User: The target is a cobalamin B12-binding domain-containing protein from Priestia, possibly just one domain of it.

Target sequence: MLQRNRALLFCIEGEEHYLGIKMIAGLMREQGWEVKNLGANLPLPFALKSIERWDPDVVYLSISQVQLLPDLQKYIAEIESMPQHPLVLVGSRLLNTHDLSASGSSKIIFINHIQAFKD

Starting 70-residue minibinder: MKKKLKEGESVVQNLIYPGGRKFQLRAPAFDDEEGMRELMKLLLSFIEYILKNPDPDDSDADYPPGVEEV

This is the structural model for those sequences.
């Protein structure tokens, strides 16, 4: 079976800011990726089921609220324990003020907000 | 009407691996959504690279243009 570029996108439970992942999903589709955007406020059991059923290459998690960081760790731990072991991207502005890398595995990448720089 | 590239400006996104390795994706800035599209192309190019090369510690790594380990 040839390499597929499949991405599953969602905001973790409690996170309602979905417009960012909607834009990201659209841009990924423009680049030929197969995308399932499950939207905001997605409970962990549903996320795990979706990963199991669809077998994405990439899972993109969105979080922007500091009080949800303990829940993020649960998502990371449970997804890492799955045999599918997808590449996990965590998109968050919180990376500018919090060190999220302490409980890392080799397949989780943290992505901060896009910022403009003057060269 | 095409938006003009802003001279001397770029948009940057950082990717942080566990353990502290950092990569910086840099694309030219635009006045509108074109900057987001360019950065998304670069991000996806890097993600495809990672999926094919799961260990980016390869000393011969040839990262996509616009990607730099910092």
């Amino acid at each position: 079976m040839l390499q597929r570029n499949r991405a599953l996108l969602f905001c973790i439970e409690g996170e309602e800011h979905y417009l960012g992942i909607k834009m990201i999903a659209g841009l990924m589709r423009e680049q030929g990726w197969e995308v399932k955007n499950l939207g905001a406020n997605l409970p962990l059991p549903f996320a795990l089921k979706s990963i199991e059923r669809w077998d994405p290459d990439v899972v993109y998690l969105s979080i922007s609220q500091v009080q949800l960081l303990p829940d993020l760790q649960k998502y990371i731990a449970e997804i890492e324990s799955m045999p599918q072991h997808p590449l996990v991207l965590v998109g968050s502005r919180l990376l500018n003020t919090h060190d999220l890398s302490a409980s890392g595995s080799s397949k989780i990448i943290f992505i901060n907000h896009i910022q403009a720089f003057k060269d | 009407m095409k938006k003009k590239l802003k001279e001397g400006e770029s948009v940057v996104q950082n990717l942080i691996y566990p353990g502290g390795r950092k990569f910086q994706l840099r694309a030219p800035a635009f006045d509108d959504e074109e900057g987001m599209r360019e950065l998304m192309k670069l991000l996806l190019s890097f993600i495809e690279y990672i999926l094919k090369n799961p260990d980016p510690d390869d000393s011969d790594a040839d990262y996509p243009p616009g990607v730099e380990e910092v």

What is the site like?

Expert: The binder's first strand pairs with the target's backbone between Phe110 and Phe117. Its first helix covers a largely hydrophobic patch that includes the target's Leu27, Trp33, Leu87 and Ile111. All structures here are computed, and every effect on binding is a prediction rather than a measurement.

User: Characterise the binding outcome of Y17E with E48I.

Expert: Predicted binding is essentially unchanged. Glutamate only grazes the target's Ile109, where tyrosine rested. Isoleucine gives up a hydrogen bond to the target's Asn5 but touches it and Trp33. The starting design stays.

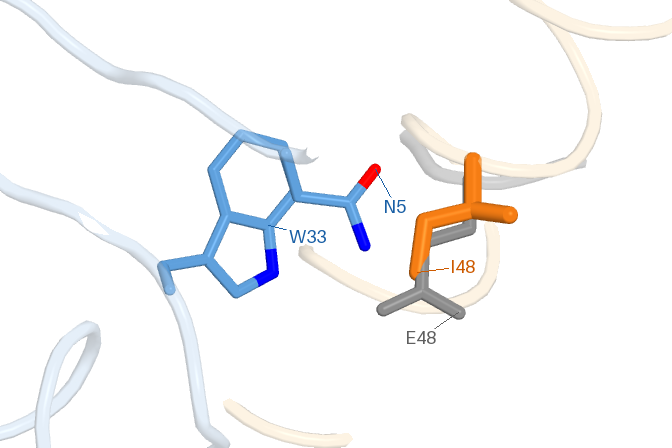
E48I near the target's Asn5 and Trp33, with the old side chain gray, the new one orange and target residues blue. These views use one predicted model apiece and draw its polar contacts as dashes; a bond that most other predictions lack is treated as absent in the text.

User: Should I expect D32M with M40Q to leave binding intact, or change it?

Expert: Expect a change for the better, making this the best design so far. Methionine reaches the target's Ala116, where aspartate had no lasting contact, while glutamine keeps the target's Leu27 but loses Ile24. The added nonpolar contact may help, though neither edit is tested alone.

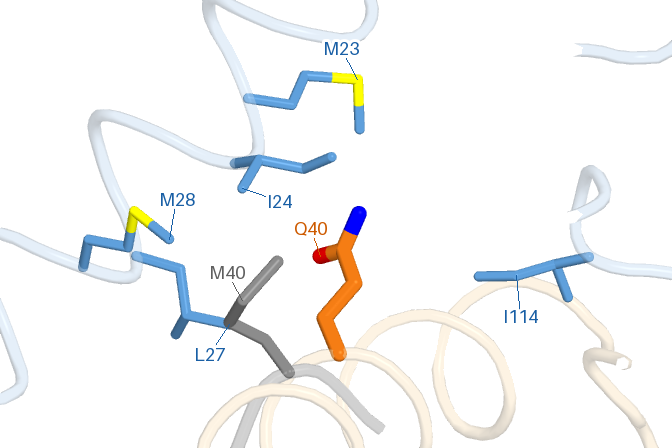
M40Q beside the target's Ile24 and Leu27.

User: What do P18N and I47A do to binding?

Expert: They strengthen predicted binding, and both carry forward. Proline lay against the target's Ser105, Ser106 and Ile108. Asparagine, which has the backbone NH that proline lacks, hydrogen-bonds to the backbone of the target's Lys107 and Ile108, plausibly extending the strand pairing. Alanine largely withdraws from the target's Trp33 and Leu89, while the binder's Leu43 picks up Leu89.

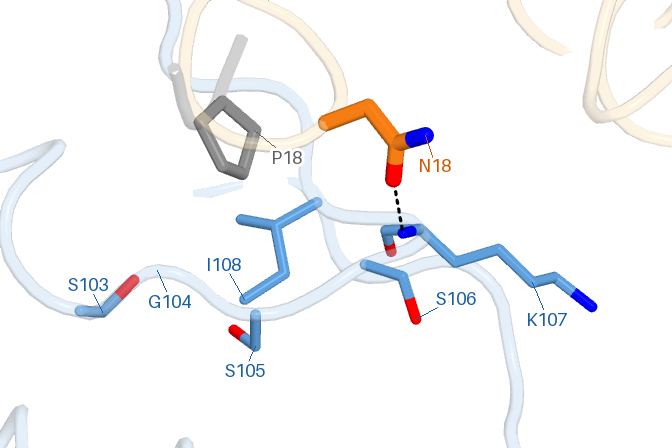
P18N beside the target's Ser106, Lys107 and Ile108.

User: Could you tell me if F46N with L51V makes this a weaker binder?

Expert: Yes, much weaker in the prediction, so both are dropped. Asparagine loses phenylalanine's contact with the target's Ile109. Valine touches Ile109 instead of the target's Asn5, Asp57, Val58 and Leu87, which leucine reached. Either loss of hydrophobic coverage could be responsible.

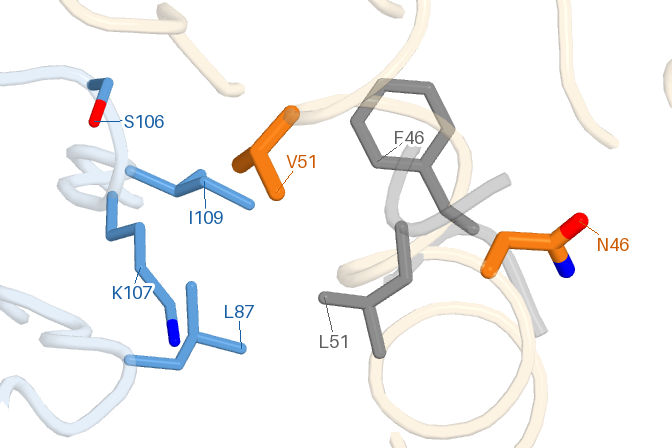
L51V and F46N near the target's Leu87 and Ile109, with the old binder laid onto the new pose.

User: Suppose R26Q and L51A were present. Would this become a poorer binder?

Expert: Yes, a far poorer one is predicted, and neither is kept. Glutamine trades arginine's salt bridge to the target's Asp119 and contact with Phe117 for a touch on Lys118. Alanine seems too short to reach any of leucine's partners.

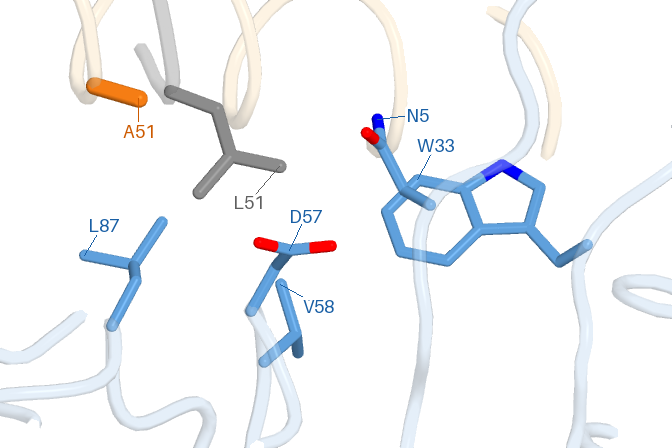
L51A facing the target's Asp57, Val58 and Leu87.

User: If Y17T and R26L were made, would binding suffer?

Expert: No, it is expected to hold steady, and the best design so far stands. Threonine only skims the target's Ile108 and Ile109, which tyrosine covered. Leucine loses the salt bridge but stays against the target's Phe117, so that charge pair appears dispensable here.

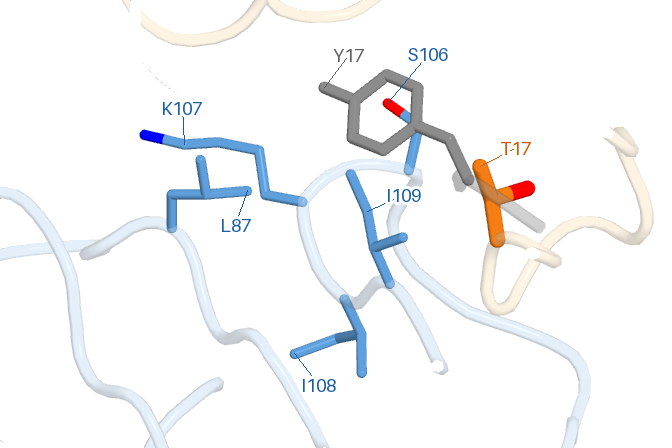
Y17T beside the target's Lys107, Ile108 and Ile109.

User: Characterise the binding outcome of Q40R with I50L.

Expert: Modelled binding is about the same, so neither is adopted. Arginine's long chain lies along the target's Ile24 and Leu27, which glutamine only brushes in this comparison. Leucine shifts from the target's Leu87 to Ile109, exchanging one hydrophobic partner for another.

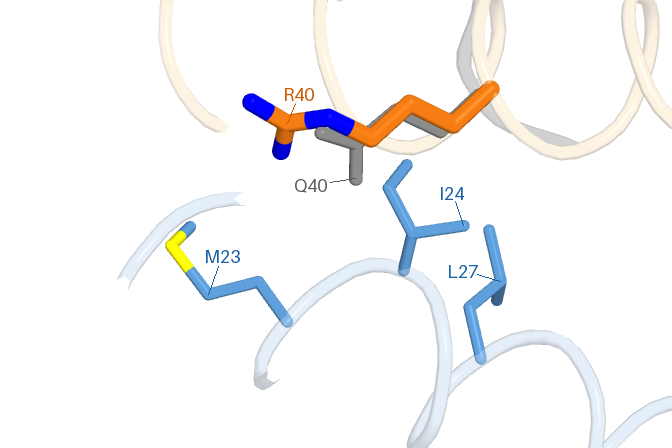
Q40R beside the target's Ile24 and Leu27.

User: Should I expect A47R with L51I to leave binding intact, or change it?

Expert: Expect a large change for the worse, and both are discarded. The mutant has no reliable docked position, so its contacts are unknown. Arginine might force a bulky charge between the target's Trp33 and Leu87, and isoleucine's branching might not reproduce leucine's fit.

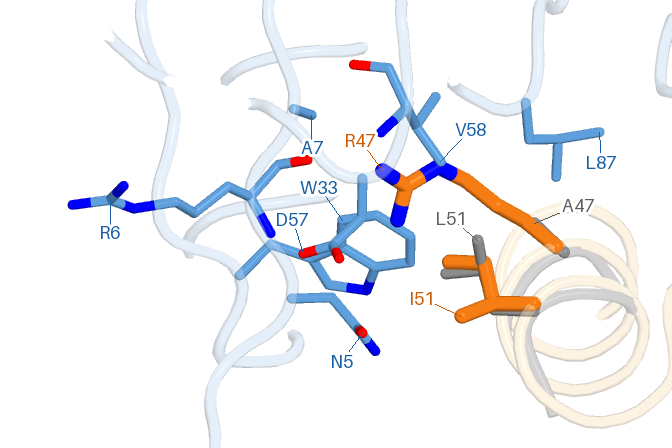
L51I and A47R near the target's Trp33, Val58 and Leu87, with the mutant laid onto the earlier pose.

User: What do I16P and R37Q do to binding?

Expert: They weaken predicted binding and are left out. Proline keeps a backbone hydrogen bond with the target's Phe110, but the binder's Asn14 loses its bond to the target's Asn112, suggesting a disturbed strand. Glutamine also gives up arginine's salt bridge to the target's Glu30.

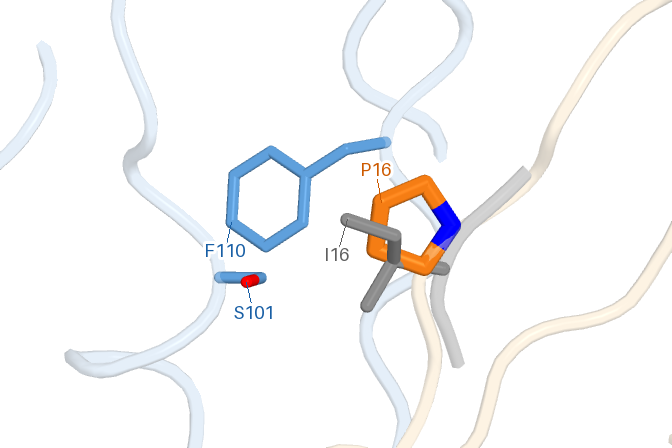
I16P beside the target's Ser101 and Phe110.

User: I was wondering whether I50W makes this a weaker binder.

Expert: Yes, far weaker by prediction, so isoleucine stays. Tryptophan leaves the target's Leu87 for Ile109, and the binder's Tyr17 and Asn18 rearrange their contacts. Leucine made the same switch without evident cost, which points to the ring's bulk as the likely problem.

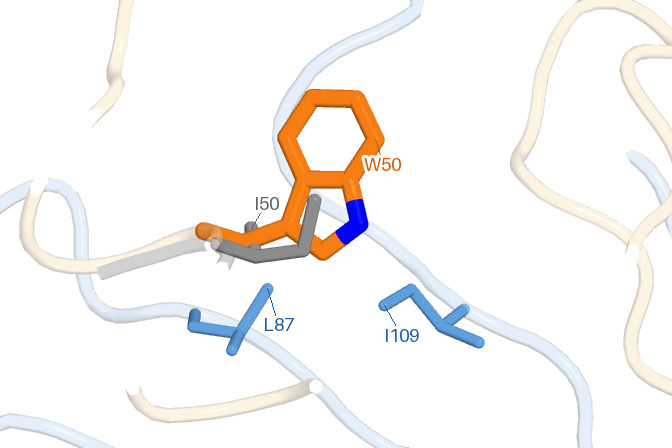
I50W near the target's Leu87 and Ile109.

User: Suppose E9L and R26Q were present. Would this become a poorer binder?

Expert: Yes, a much poorer one is expected, and neither is retained. No dependable pose emerges to explain why. Glutamate only grazed the target's Phe117 and Lys118, while arginine engaged Phe117 and Asp119. Both mutants containing R26Q fare badly, but each carries a second edit.

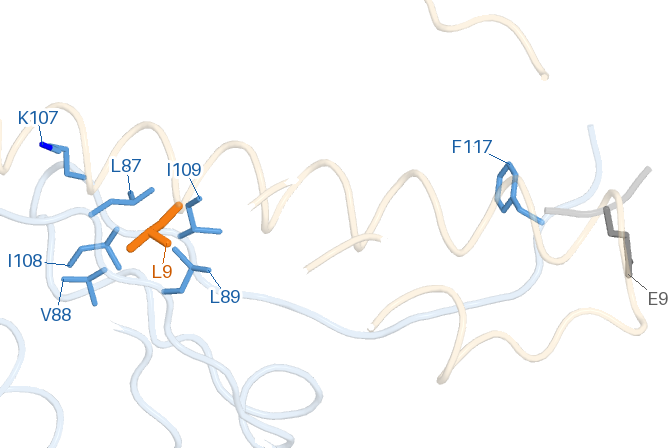
E9L with the target's Leu87, Ile109 and Phe117, the mutant laid onto the earlier pose.

User: If E9Q and M32I were made, would binding suffer?

Expert: No, predicted binding holds, and the best design so far remains. Glutamine settles against the target's Phe117, while isoleucine loses methionine's light touch on the target's Ile114 and Ala116. Both changes seem minor, or they offset each other.

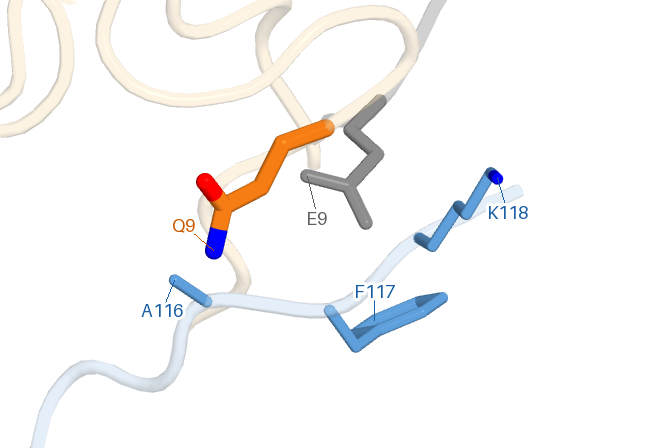
E9Q beside the target's Phe117 and Lys118.

User: Characterise the binding outcome of I16T.

Expert: Computed binding is about unchanged, so it is not taken up. Threonine loses isoleucine's contact with the target's Ser101 but preserves the backbone bond to Phe110. Both residues suit strands, and the backbone probably matters most here.

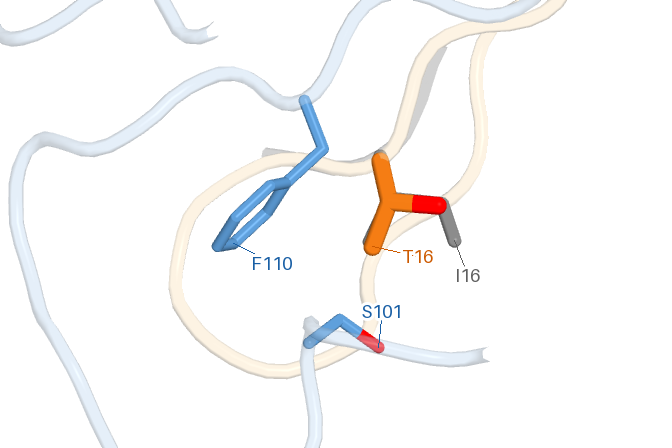
I16T beside the target's Ser101 and Phe110.

User: Should I expect D58P to leave binding intact, or change it?

Expert: Expect a change for the better, giving a new best design so far. Neither residue at this binder loop position makes lasting contact with the target, so the contacts do not explain the gain. Proline might stiffen the loop.

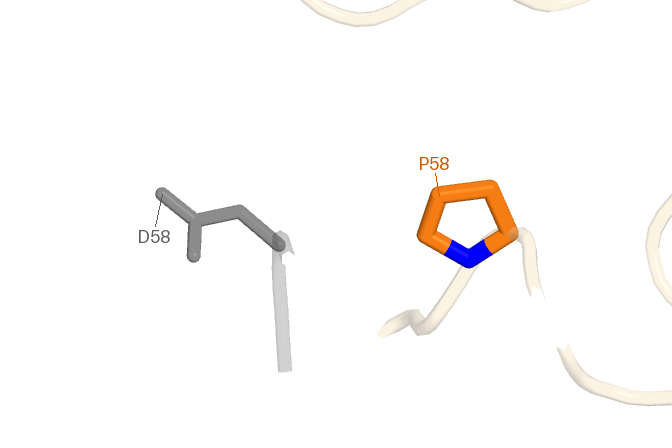
D58P, with the old binder laid onto the new pose and no target residue near enough to draw.

User: What does K6D do to binding?

Expert: Nothing notable in the prediction, and lysine stays. The edit removes a positive charge near the target's Lys118, but aspartate finds no steady partner. Any repulsion there was probably weak.

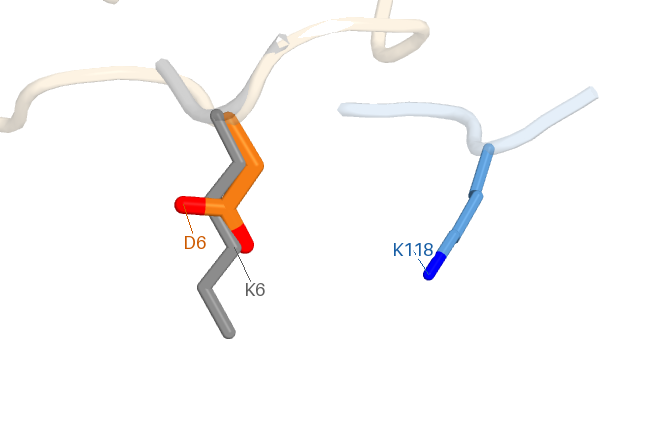
K6D near the target's Lys118.

User: Might L15M with L44F make this a weaker binder?

Expert: Not weaker, just equivalent as modelled, so neither carries forward. Methionine keeps leucine's contacts with the target's Ile109 and Ile111. Phenylalanine adds the target's Ile24 and Trp33 to Leu27, Met28 and Gln31. The patch seems to have room for a ring without rewarding it.

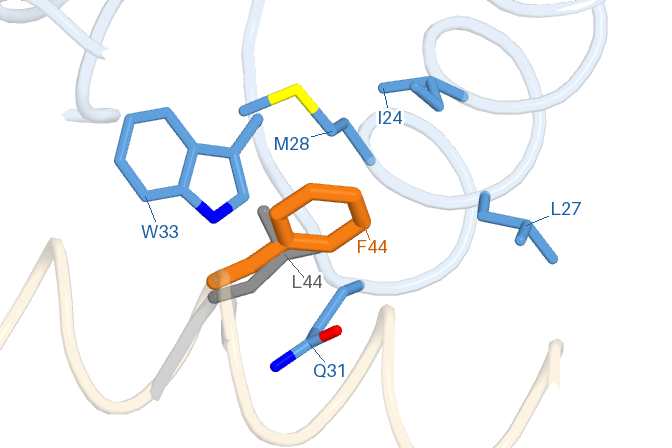
L44F among the target's Ile24, Leu27, Met28, Gln31 and Trp33.

User: Suppose I16L and L51Q were present. Would this become a poorer binder?

Expert: Yes, a poorer one is predicted, and both are set aside. The new leucine keeps the backbone bond to the target's Phe110 and adds contacts with Leu95, Ser101 and Phe110. Glutamine retains the target's Leu87 and hydrogen-bonds to Asp57's backbone, but loses Val58. A polar group in that hydrophobic spot is the likelier cost.

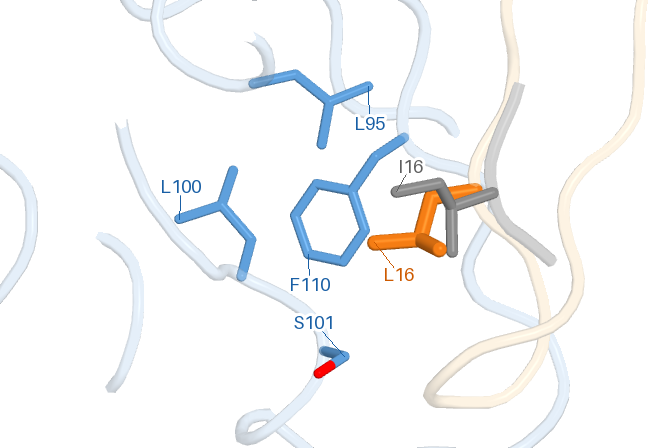
I16L among the target's Leu95, Ser101 and Phe110.

User: If V11A and P28K were made, would binding suffer?

Expert: No, predicted binding actually improves, and this becomes the best design so far. Alanine gives up valine's contact with the target's Ile114, which the binder's Met32 now touches. Lysine forms a salt bridge with the target's Asp119, where proline had no steady contact. That pairing plausibly helps, though the edits are not separated.

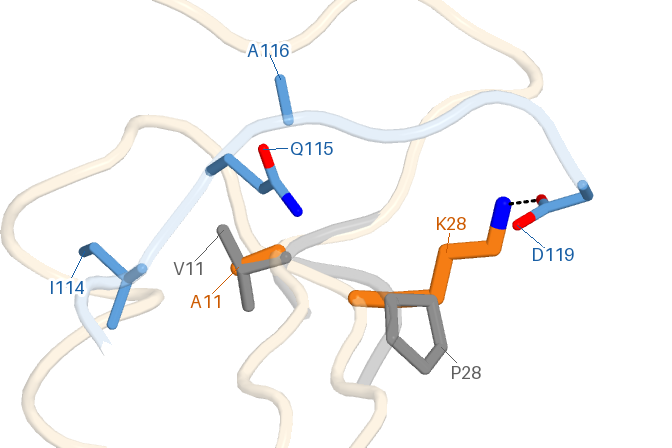
V11A and P28K near the target's Ile114, Gln115 and Asp119.

User: Characterise the binding outcome of Q13M with M36E.

Expert: Predicted binding is about the same, so neither is kept. Methionine stays against the target's Ile111 and Ile114 but loses glutamine's hydrogen bond to the target's Asn112. Glutamate keeps Ile114 and loses the target's Met23. Preserved packing around Ile114 may be enough.

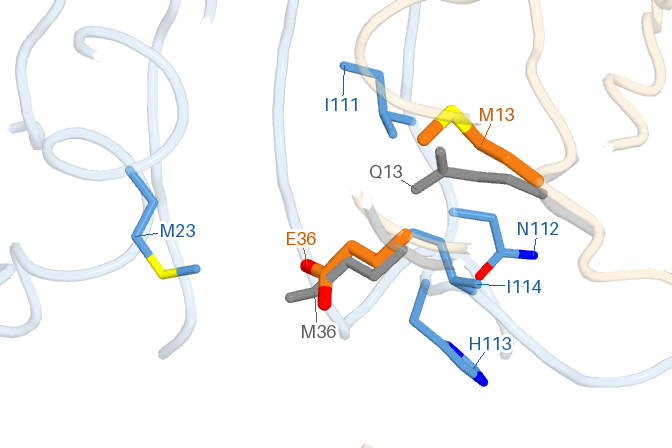
Q13M and M36E near the target's Met23, Ile111, Asn112 and Ile114.

User: Which design is best overall?

Expert: The one carrying V11A, P18N, P28K, D32M, M40Q, I47A and D58P. It is predicted to bind far better than the start, with a confidently modelled interface.

Final sequence: MKKKLKEGESAVQNLIYNGGRKFQLRAKAFDMEEGMRELQKLLLSFAEYILKNPDPDPSDADYPPGVEEV

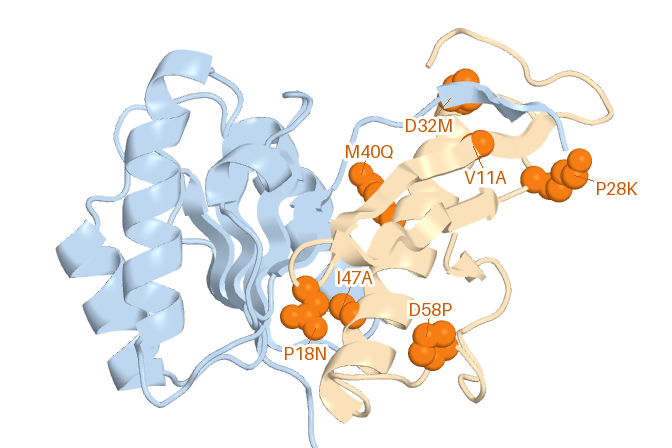
The final complex, with the target pale blue, the binder pale orange and side chains that differ from the start as orange spheres.

User: What does this target want from a binder?

Expert: The predictions favor a binder strand whose backbone pairs with the target from Ile108 to Asp119, with asparagine favored over proline at binder position 18, in a paired edit. Side chains at binder positions 16 and 17 can vary, and leucine or methionine at 15 covers the target's Ile109 and Ile111.

On the binder's helix, they favor Leu51 against the target's Val58 and Leu87, since every replacement does worse, although always alongside another edit. They also favor a medium aliphatic residue at 50, a small one at 47, and hydrophobic side chains at 44 and 46. Binder Arg26 and Lys28 complement the target's Asp119, though leucine is tolerated at 26, and proline suits loop position 58.

The clearest thing to avoid is tryptophan at binder position 50. Arginine at 47, asparagine at 46, glutamine at 26 or 37, leucine at 9 and proline at 16 are also suspect, though their predicted losses come only in pairs.